Engineer: Two sequences to start from. The target is signal peptidase I from an Acidobacteriota bacterium, possibly just one domain of it, and the binder is a nanobody.

Target: MAKAIKKAGWLETVFLLAGYLERYQIEGDSMTPTLQPGDEVVIDPRGMLNSGDIVVIRHPFKSDVVMVKRIEEIEEDGSLYLLSDNPEGSQDSRTFGAVPIKYLKGKVVAVI

Starting nanobody: EVQLVESGGGLVQPGGSLRLSCAASGFTKRPYIIAWFRQAPGKEREGVSGIRSDGSYTYYADSVKGRFTISSDNAKNTVYLQMNSLRPEDTAVYYCARTGLLLGPWGDPDLYSYWGKGTLVTVSS

Where on the target does the nanobody sit?

Analyst: Signal peptidase I is the enzyme that cuts signal peptides from exported proteins. The modelled site combines three kinds of surface. There is a greasy part, with Pro60, Phe61, Phe96, Ala98, Val99 and Pro100. There is an acidic stretch, with Glu73, Glu75, Glu76 and Asp77. Beside them, Lys102 and Tyr103 lie on a helix. Most of the nanobody's contacts come from its third loop, CDR3, while Arg30 in CDR1 reaches the acidic stretch. Residue numbers simply count along each chain, so they are not a standard antibody scheme.

Engineer: How far can these results be trusted?

Analyst: Both the structures and the outcomes are computed by a prediction model, and no experiment has tested them. Each round is compared with the best design so far, the baseline.

Engineer: Round 1 is R30L, in CDR1. What does the arginine do there?

Analyst: Arg30 forms salt bridges with the target's Glu73 and Glu75 and lies against Tyr81. R30L is predicted to be harmful, so the baseline keeps Arg30. The model doesn't settle on a placement for Leu30, so its new contacts can't be read. The likely reason is charge: leucine has none to offer two glutamates.

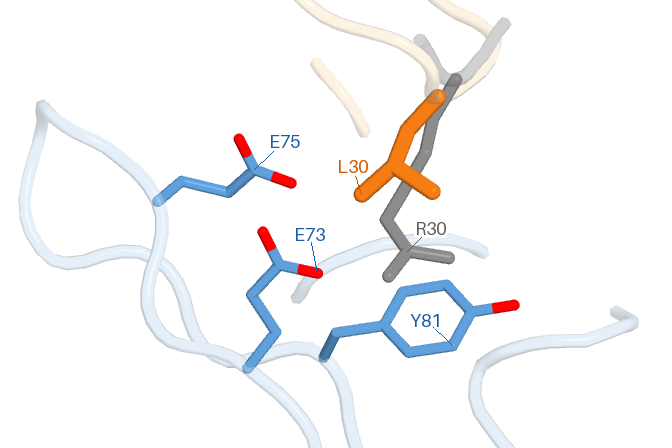
Close-up of R30L, with the old side chain gray, the new one orange and the target's Glu73, Glu75 and Tyr81 blue. The close-ups each come from a single predicted structure, whose polar contacts are dashed; the text counts only contacts that most of the models share.

Engineer: Round 2 moves to CDR3 with P105F. That puts an aromatic ring where the nanobody has a proline.

Analyst: Pro105 makes one contact, a hydrophobic one with the target's Phe61. The mutation is predicted to be damaging, and proline stays. The position of Phe105 is too uncertain to assign it any contacts. Phenylalanine is considerably bulkier than proline, so it may not fit the space beside Phe61.

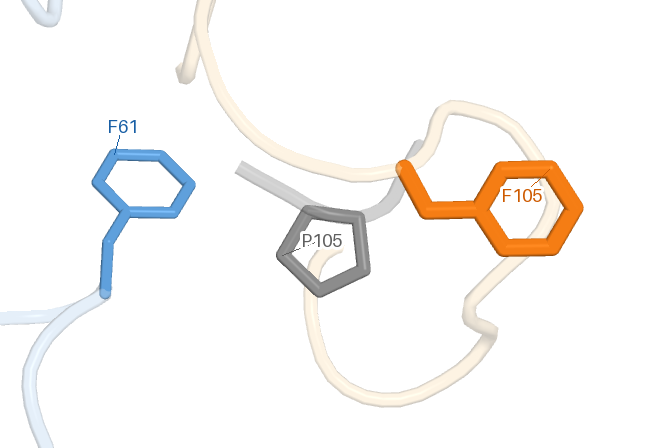
Close-up of P105F, with the target's Phe61.

Engineer: Round 3 is D110E, near the end of CDR3. The acid stays, but the side chain is longer. Does the extra length matter?

Analyst: Asp110 has a salt bridge with the target's Lys102, and its backbone hydrogen-bonds to Lys102 and Tyr103. D110E is predicted to be harmless, neither better nor worse in any clear way, so the baseline retains Asp110. Glu110 keeps every one of those contacts. That fits a simple reading: the negative charge facing Lys102 is what the two residues share.

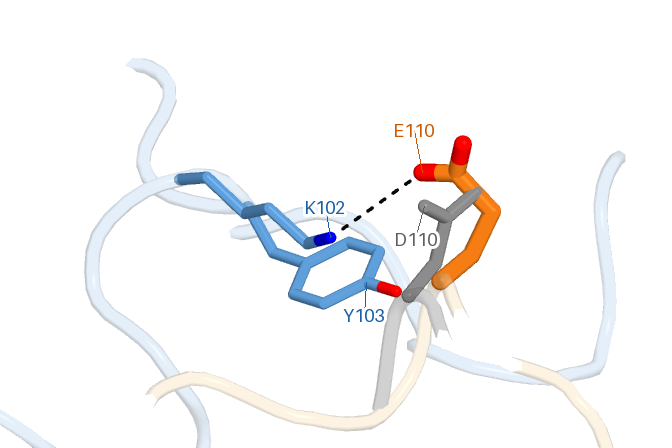
Close-up of D110E, with the target's Lys102 and Tyr103.

Engineer: Round 4 is Y114V, also in CDR3. A large, polar aromatic becomes a small aliphatic residue.

Analyst: The side chain of Tyr114 hydrogen-bonds to the backbone of the target's Asp77 and also rests against that residue. Y114V is predicted to be strongly advantageous, and Val114 joins the baseline. Val114 still touches Asp77 but loses the hydrogen bond, while the neighbouring Ser113 gains a contact with Pro100. One small contact gained for a hydrogen bond lost doesn't explain so large a gain. Valine's smaller size may suit the spot better, but that is only a guess.

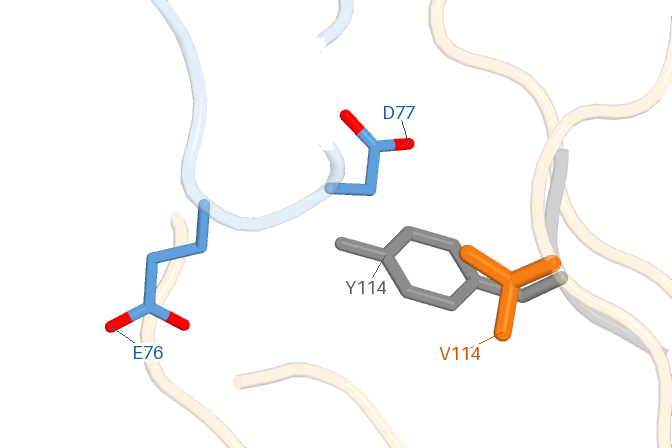
Close-up of Y114V, with the target's Glu76 and Asp77.

Engineer: Round 5 starts from that new baseline and makes G100D, placing an acid in CDR3 where there was no side chain at all.

Analyst: Gly100 contributes a backbone-to-backbone hydrogen bond with the target's Ala98. The mutation is predicted to be severely damaging, so Gly100 remains. No reliable placement emerges for Asp100. Charge is the probable culprit, since the acidic stretch with Glu75 and Asp77 is close by and would repel another negative group.

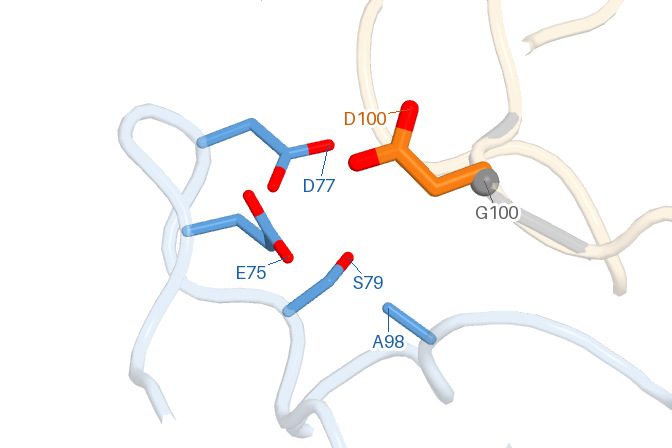
Close-up of G100D, with the target's Glu75, Asp77, Ser79 and Ala98.

Engineer: Round 6 carries two mutations together, D110P and L111F. What is at stake at each position?

Analyst: Asp110 has the salt bridge to Lys102 and the backbone hydrogen bonds to Lys102 and Tyr103. Leu111 sits against Pro60. Together the mutations are predicted to be severely harmful, and neither is kept. Pro110 retains only the backbone hydrogen bond to Lys102. Phe111 leaves Pro60 for Phe61 and Tyr103. Nearby, Leu101 picks up Phe61 but loses its contacts with Phe96 and Ala98, including a backbone hydrogen bond to Ala98. Losing the charge opposite Lys102 probably hurts, though the pair can't show how much each mutation contributes.

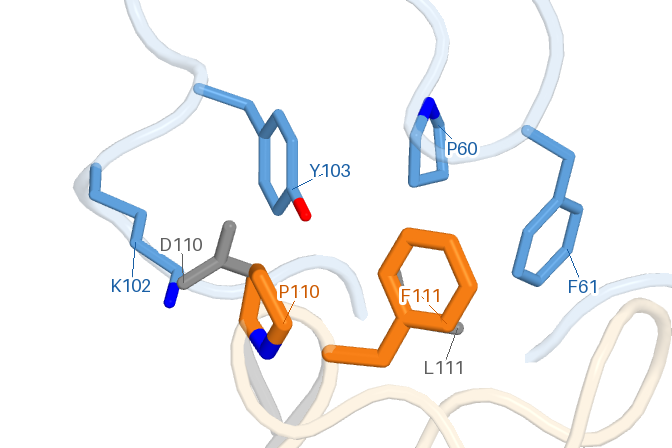
Close-up of L111F and D110P, with the target's Pro60, Phe61, Lys102 and Tyr103.

Engineer: Round 7 is another pair, L101K and L103F, in the middle of CDR3.

Analyst: Leu101 is the greasiest anchor in the loop. It touches Pro60, Phe96, Ala98, Val99 and Pro100, and its backbone hydrogen-bonds to Ala98. Leu103 covers Phe61, Thr95 and Phe96. The pair is predicted to be severely damaging, so both leucines stay. Neither new residue can be placed with confidence. A charged lysine is a poor match for the hydrophobic surroundings of position 101, which may be much of the problem, but L103F can't be cleared of blame.

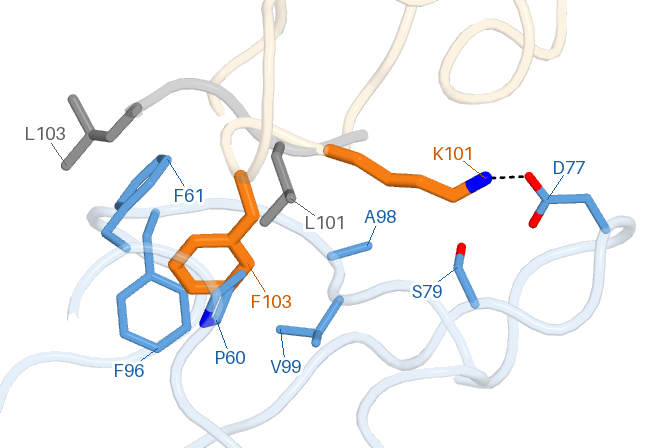
Close-up of L101K and L103F, with the target's Pro60, Phe61, Asp77, Ser79, Phe96, Ala98 and Val99.

Engineer: Round 8 goes back to CDR1 for F27Y, which adds a hydroxyl to an aromatic ring.

Analyst: Phe27 is at the rim of the interface, with only a marginal contact to Glu76. The mutation is predicted to be tolerated, with no real change, and the baseline still has Phe27. Tyr27 has the same marginal contact. So little of this side chain meets the target that a hydroxyl probably has nothing to alter.

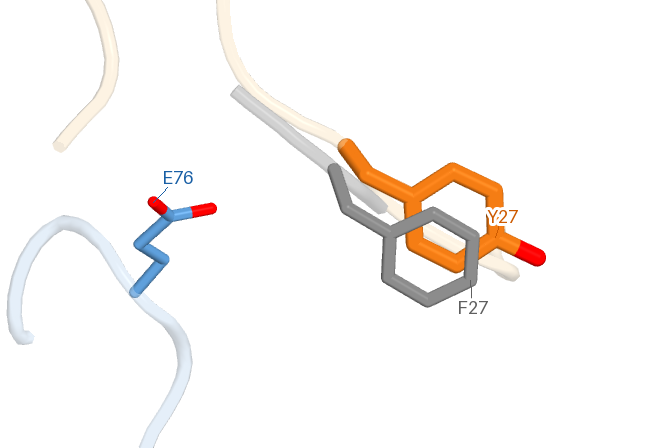
Close-up of F27Y, with the target's Glu76.

Engineer: Round 9 returns to position 100 with G100H. Here the glycine gives way to a polar ring instead of an acid.

Analyst: The starting point is the same, just Gly100's backbone hydrogen bond to Ala98. G100H is predicted to be helpful, and His100 enters the baseline. It keeps that backbone bond, lies against Glu75, Glu76 and Ala98, and adds a hydrogen bond to Glu76. Arg30 now also rests on Glu75, and Arg98 forms a salt bridge with Glu76. Histidine probably suits the acidic stretch because it is polar and, unlike aspartate, carries no negative charge.

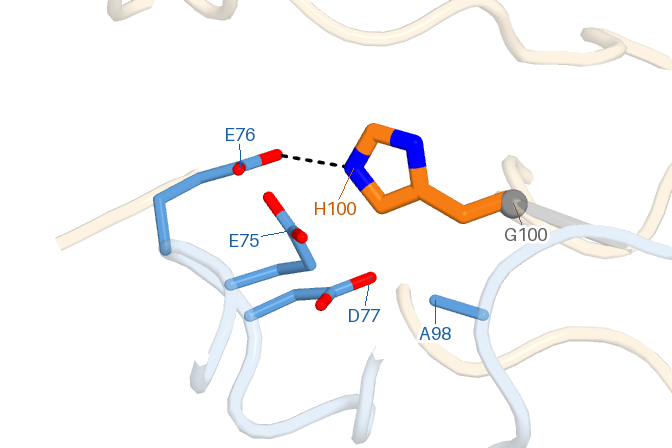
Close-up of G100H, with the target's Glu75, Glu76, Asp77 and Ala98.

Engineer: Round 10 pairs H100L with L103E. One position turns greasy, the other turns acidic.

Analyst: His100 has the contacts just described, and Leu103 touches Phe61, Thr95 and Phe96. The pair is predicted to be advantageous, so Leu100 and Glu103 both go into the baseline. Leu100 stays against Glu75 and Ala98 with its backbone bond intact, but gives up Glu76. Glu103 still touches Phe61 and Phe96 but not Thr95. Arg98 adds a salt bridge with Asp77, and Ser113 loses Pro100. The extra salt bridge may help, but the contacts don't clearly explain the gain, and the two mutations can't be credited separately.

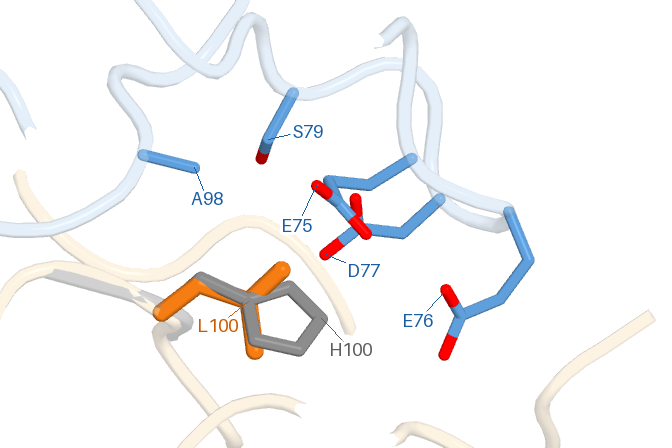
Close-up of H100L, with the target's Glu75, Glu76, Asp77, Ser79 and Ala98.

Engineer: Round 11 is L100P with L111V. Both replace leucines in the current baseline.

Analyst: Leu100 touches Glu75 and Ala98 and has the backbone hydrogen bond to Ala98, while Leu111 sits on Pro60. Together the mutations are predicted to be severely harmful, and both leucines stay. The model gives no dependable position for either replacement. Both new side chains are smaller than leucine, so lost hydrophobic cover is a possible cause, but nothing here separates the two.

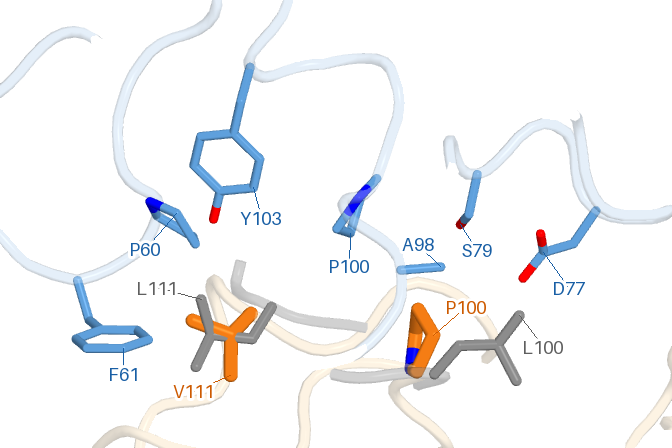
Close-up of L100P and L111V, with the target's Pro60, Phe61, Asp77, Ser79, Ala98, Pro100 and Tyr103.

Engineer: Round 12 is L101F alone. This time the central leucine stays hydrophobic but becomes aromatic.

Analyst: Leu101 still touches Pro60, Phe96, Ala98, Val99 and Pro100 and keeps its backbone bond to Ala98. L101F is predicted to be harmless, about level with the baseline, which keeps leucine. Phe101 gains Phe61, gives up Pro100 and holds the rest. Both side chains are hydrophobic, which probably explains why the exchange costs so little.

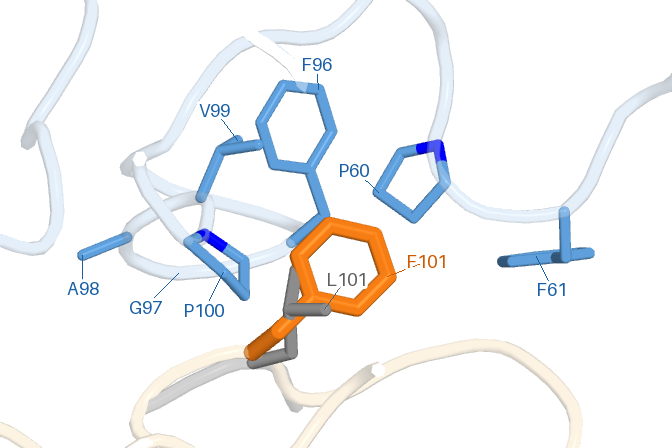
Close-up of L101F, with the target's Pro60, Phe61, Phe96, Gly97, Ala98, Val99 and Pro100.

Engineer: Round 13 is L100W, the largest side chain yet at position 100.

Analyst: Leu100 brings its contacts with Glu75 and Ala98 and the backbone bond to Ala98. The mutation is predicted to be damaging, so Leu100 stays. Trp100 still touches Glu75 and Ala98 and gains a hydrogen bond to Asp77, but the backbone bond to Ala98 is gone. Ser113 regains Pro100, while Arg30 no longer rests on Glu75. Tryptophan's bulk may be what disturbs this arrangement.

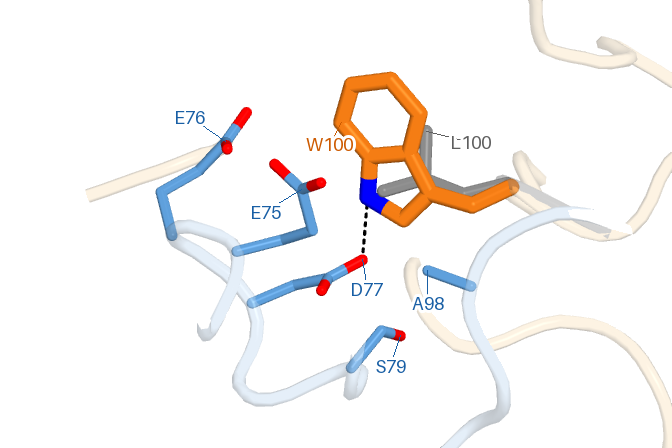
Close-up of L100W, with the target's Glu75, Glu76, Asp77, Ser79 and Ala98.

Engineer: Round 14 revisits Pro105 with P105L, a flexible hydrophobic residue in place of the ring.

Analyst: Proline's one contact is still Phe61. P105L is predicted to be harmful, and proline stays. Leu105 has no lasting contact with the target. Leucine is hydrophobic too, so greasiness alone doesn't seem to be enough here. Proline's compact shape may matter.

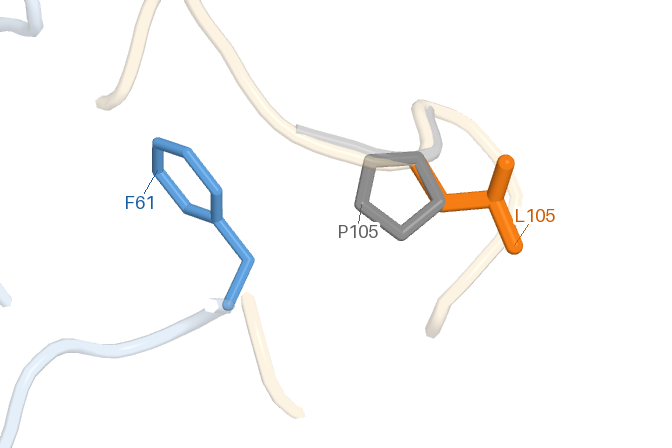
Close-up of P105L, with the target's Phe61.

Engineer: Round 15 tests L111F by itself, without a change at position 110.

Analyst: Leu111 touches only Pro60. The mutation is predicted to be damaging, so the leucine remains. Yet Phe111 touches more of the target: Pro60, Phe61 and Tyr103. Asp110 also gains a backbone hydrogen bond to Lys102, while Leu101 loses Val99. The contact changes don't account for the result. Phenylalanine's larger size could carry a cost that they don't show.

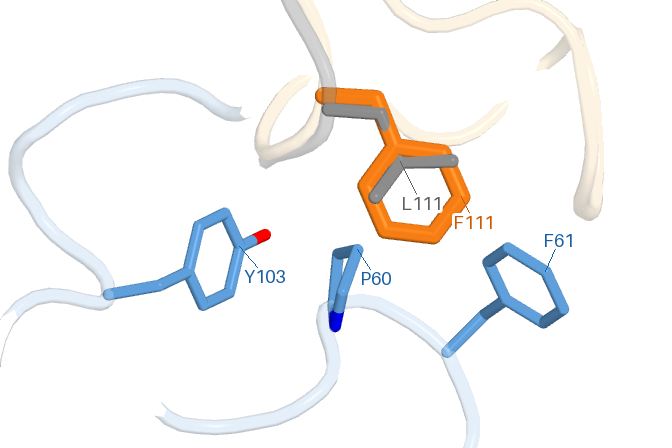
Close-up of L111F, with the target's Pro60, Phe61 and Tyr103.

Engineer: Round 16 is R30S, a small polar residue in the CDR1 arginine's place.

Analyst: In the current baseline, Arg30 has salt bridges with Glu73 and Glu75 and lies against Glu75 and Tyr81. R30S is predicted to be harmful, and arginine is kept. Ser30 manages a hydrogen bond to Glu75 and nothing more. Serine is polar but uncharged, so it can't replace the salt bridges, which is the likely reason.

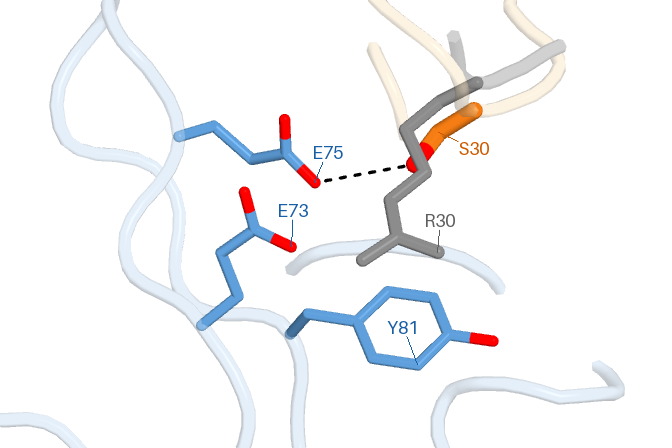
Close-up of R30S, with the target's Glu73, Glu75 and Tyr81.

Engineer: Round 17 combines E103F with L111F.

Analyst: Glu103 touches Phe61 and Phe96, and Leu111 touches Pro60. The pair is predicted to be severely damaging, and the baseline stands. Phe103 contacts only Thr95. Phe111 again reaches Pro60, Phe61 and Tyr103, and Asp110 again gains its backbone bond to Lys102. Leu101 loses Phe96, and Leu102 loses Gly97. L111F alone does less harm against the same baseline, so E103F probably adds to the damage, perhaps because the bulkier ring fits poorly.

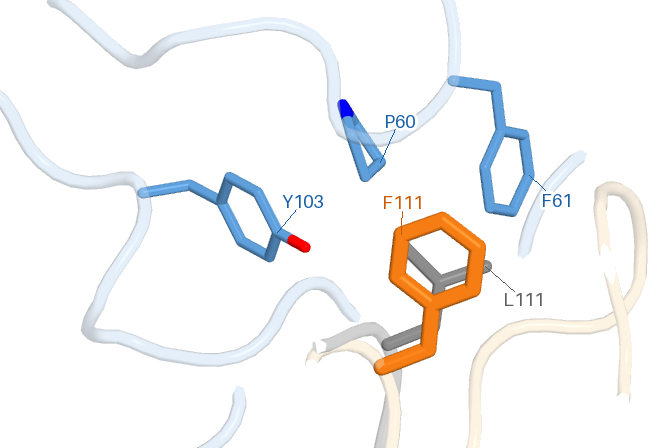
Close-up of L111F, with the target's Pro60, Phe61 and Tyr103.

Engineer: Which design is the overall best, then?

Analyst: The baseline from round 10, which no later round improves on. It differs from the start by G100L, L103E and Y114V, and is predicted to be far better than the starting design.

Best design: EVQLVESGGGLVQPGGSLRLSCAASGFTKRPYIIAWFRQAPGKEREGVSGIRSDGSYTYYADSVKGRFTISSDNAKNTVYLQMNSLRPEDTAVYYCARTLLLEGPWGDPDLYSVWGKGTLVTVSS

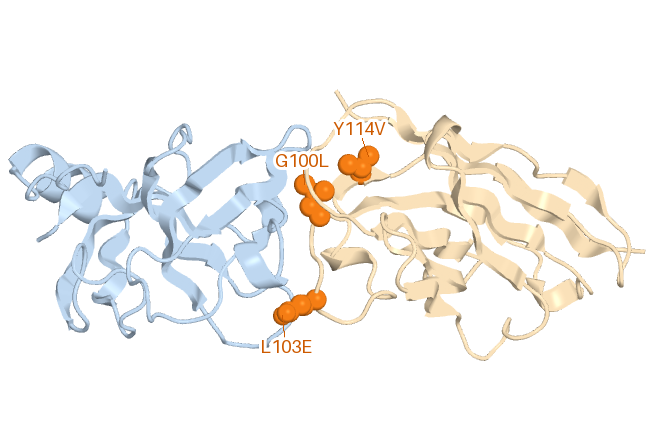
The whole predicted complex, with the target pale blue, the binder pale orange and the side chains that differ from the start as orange spheres.

Engineer: What does this target want from a binder?

Analyst: The predictions favor matching each part of the surface with its own chemistry. Against the acidic stretch, they favor a positive charge at position 30: both leucine and serine are worse than arginine. Arg98 and Lys29 also form salt bridges there in the best design, though neither was varied. Facing Lys102, position 110 favors an acid, and aspartate and glutamate do equally well.

On the greasy part, position 101 favors a hydrophobic side chain, either leucine or phenylalanine. Lysine fails there, but only alongside another mutation. Position 105 favors proline over phenylalanine and leucine, and position 111 favors leucine over phenylalanine. Valine at 111 remains unclear, because it was only tried with L100P.

Position 100 favors a medium-sized side chain without a negative charge. Histidine beats glycine, and leucine does well alongside L103E, while aspartate and tryptophan are harmful. At 103, glutamate belongs to a helpful pair and phenylalanine to two harmful ones, so that preference is less certain. Position 114 strongly favors valine over tyrosine, for reasons the contacts leave open.

The things to avoid are an acid at position 100, the loss of charge at position 30, and larger rings added simply to gain contact. L111F touches more of the target and is still predicted to be worse.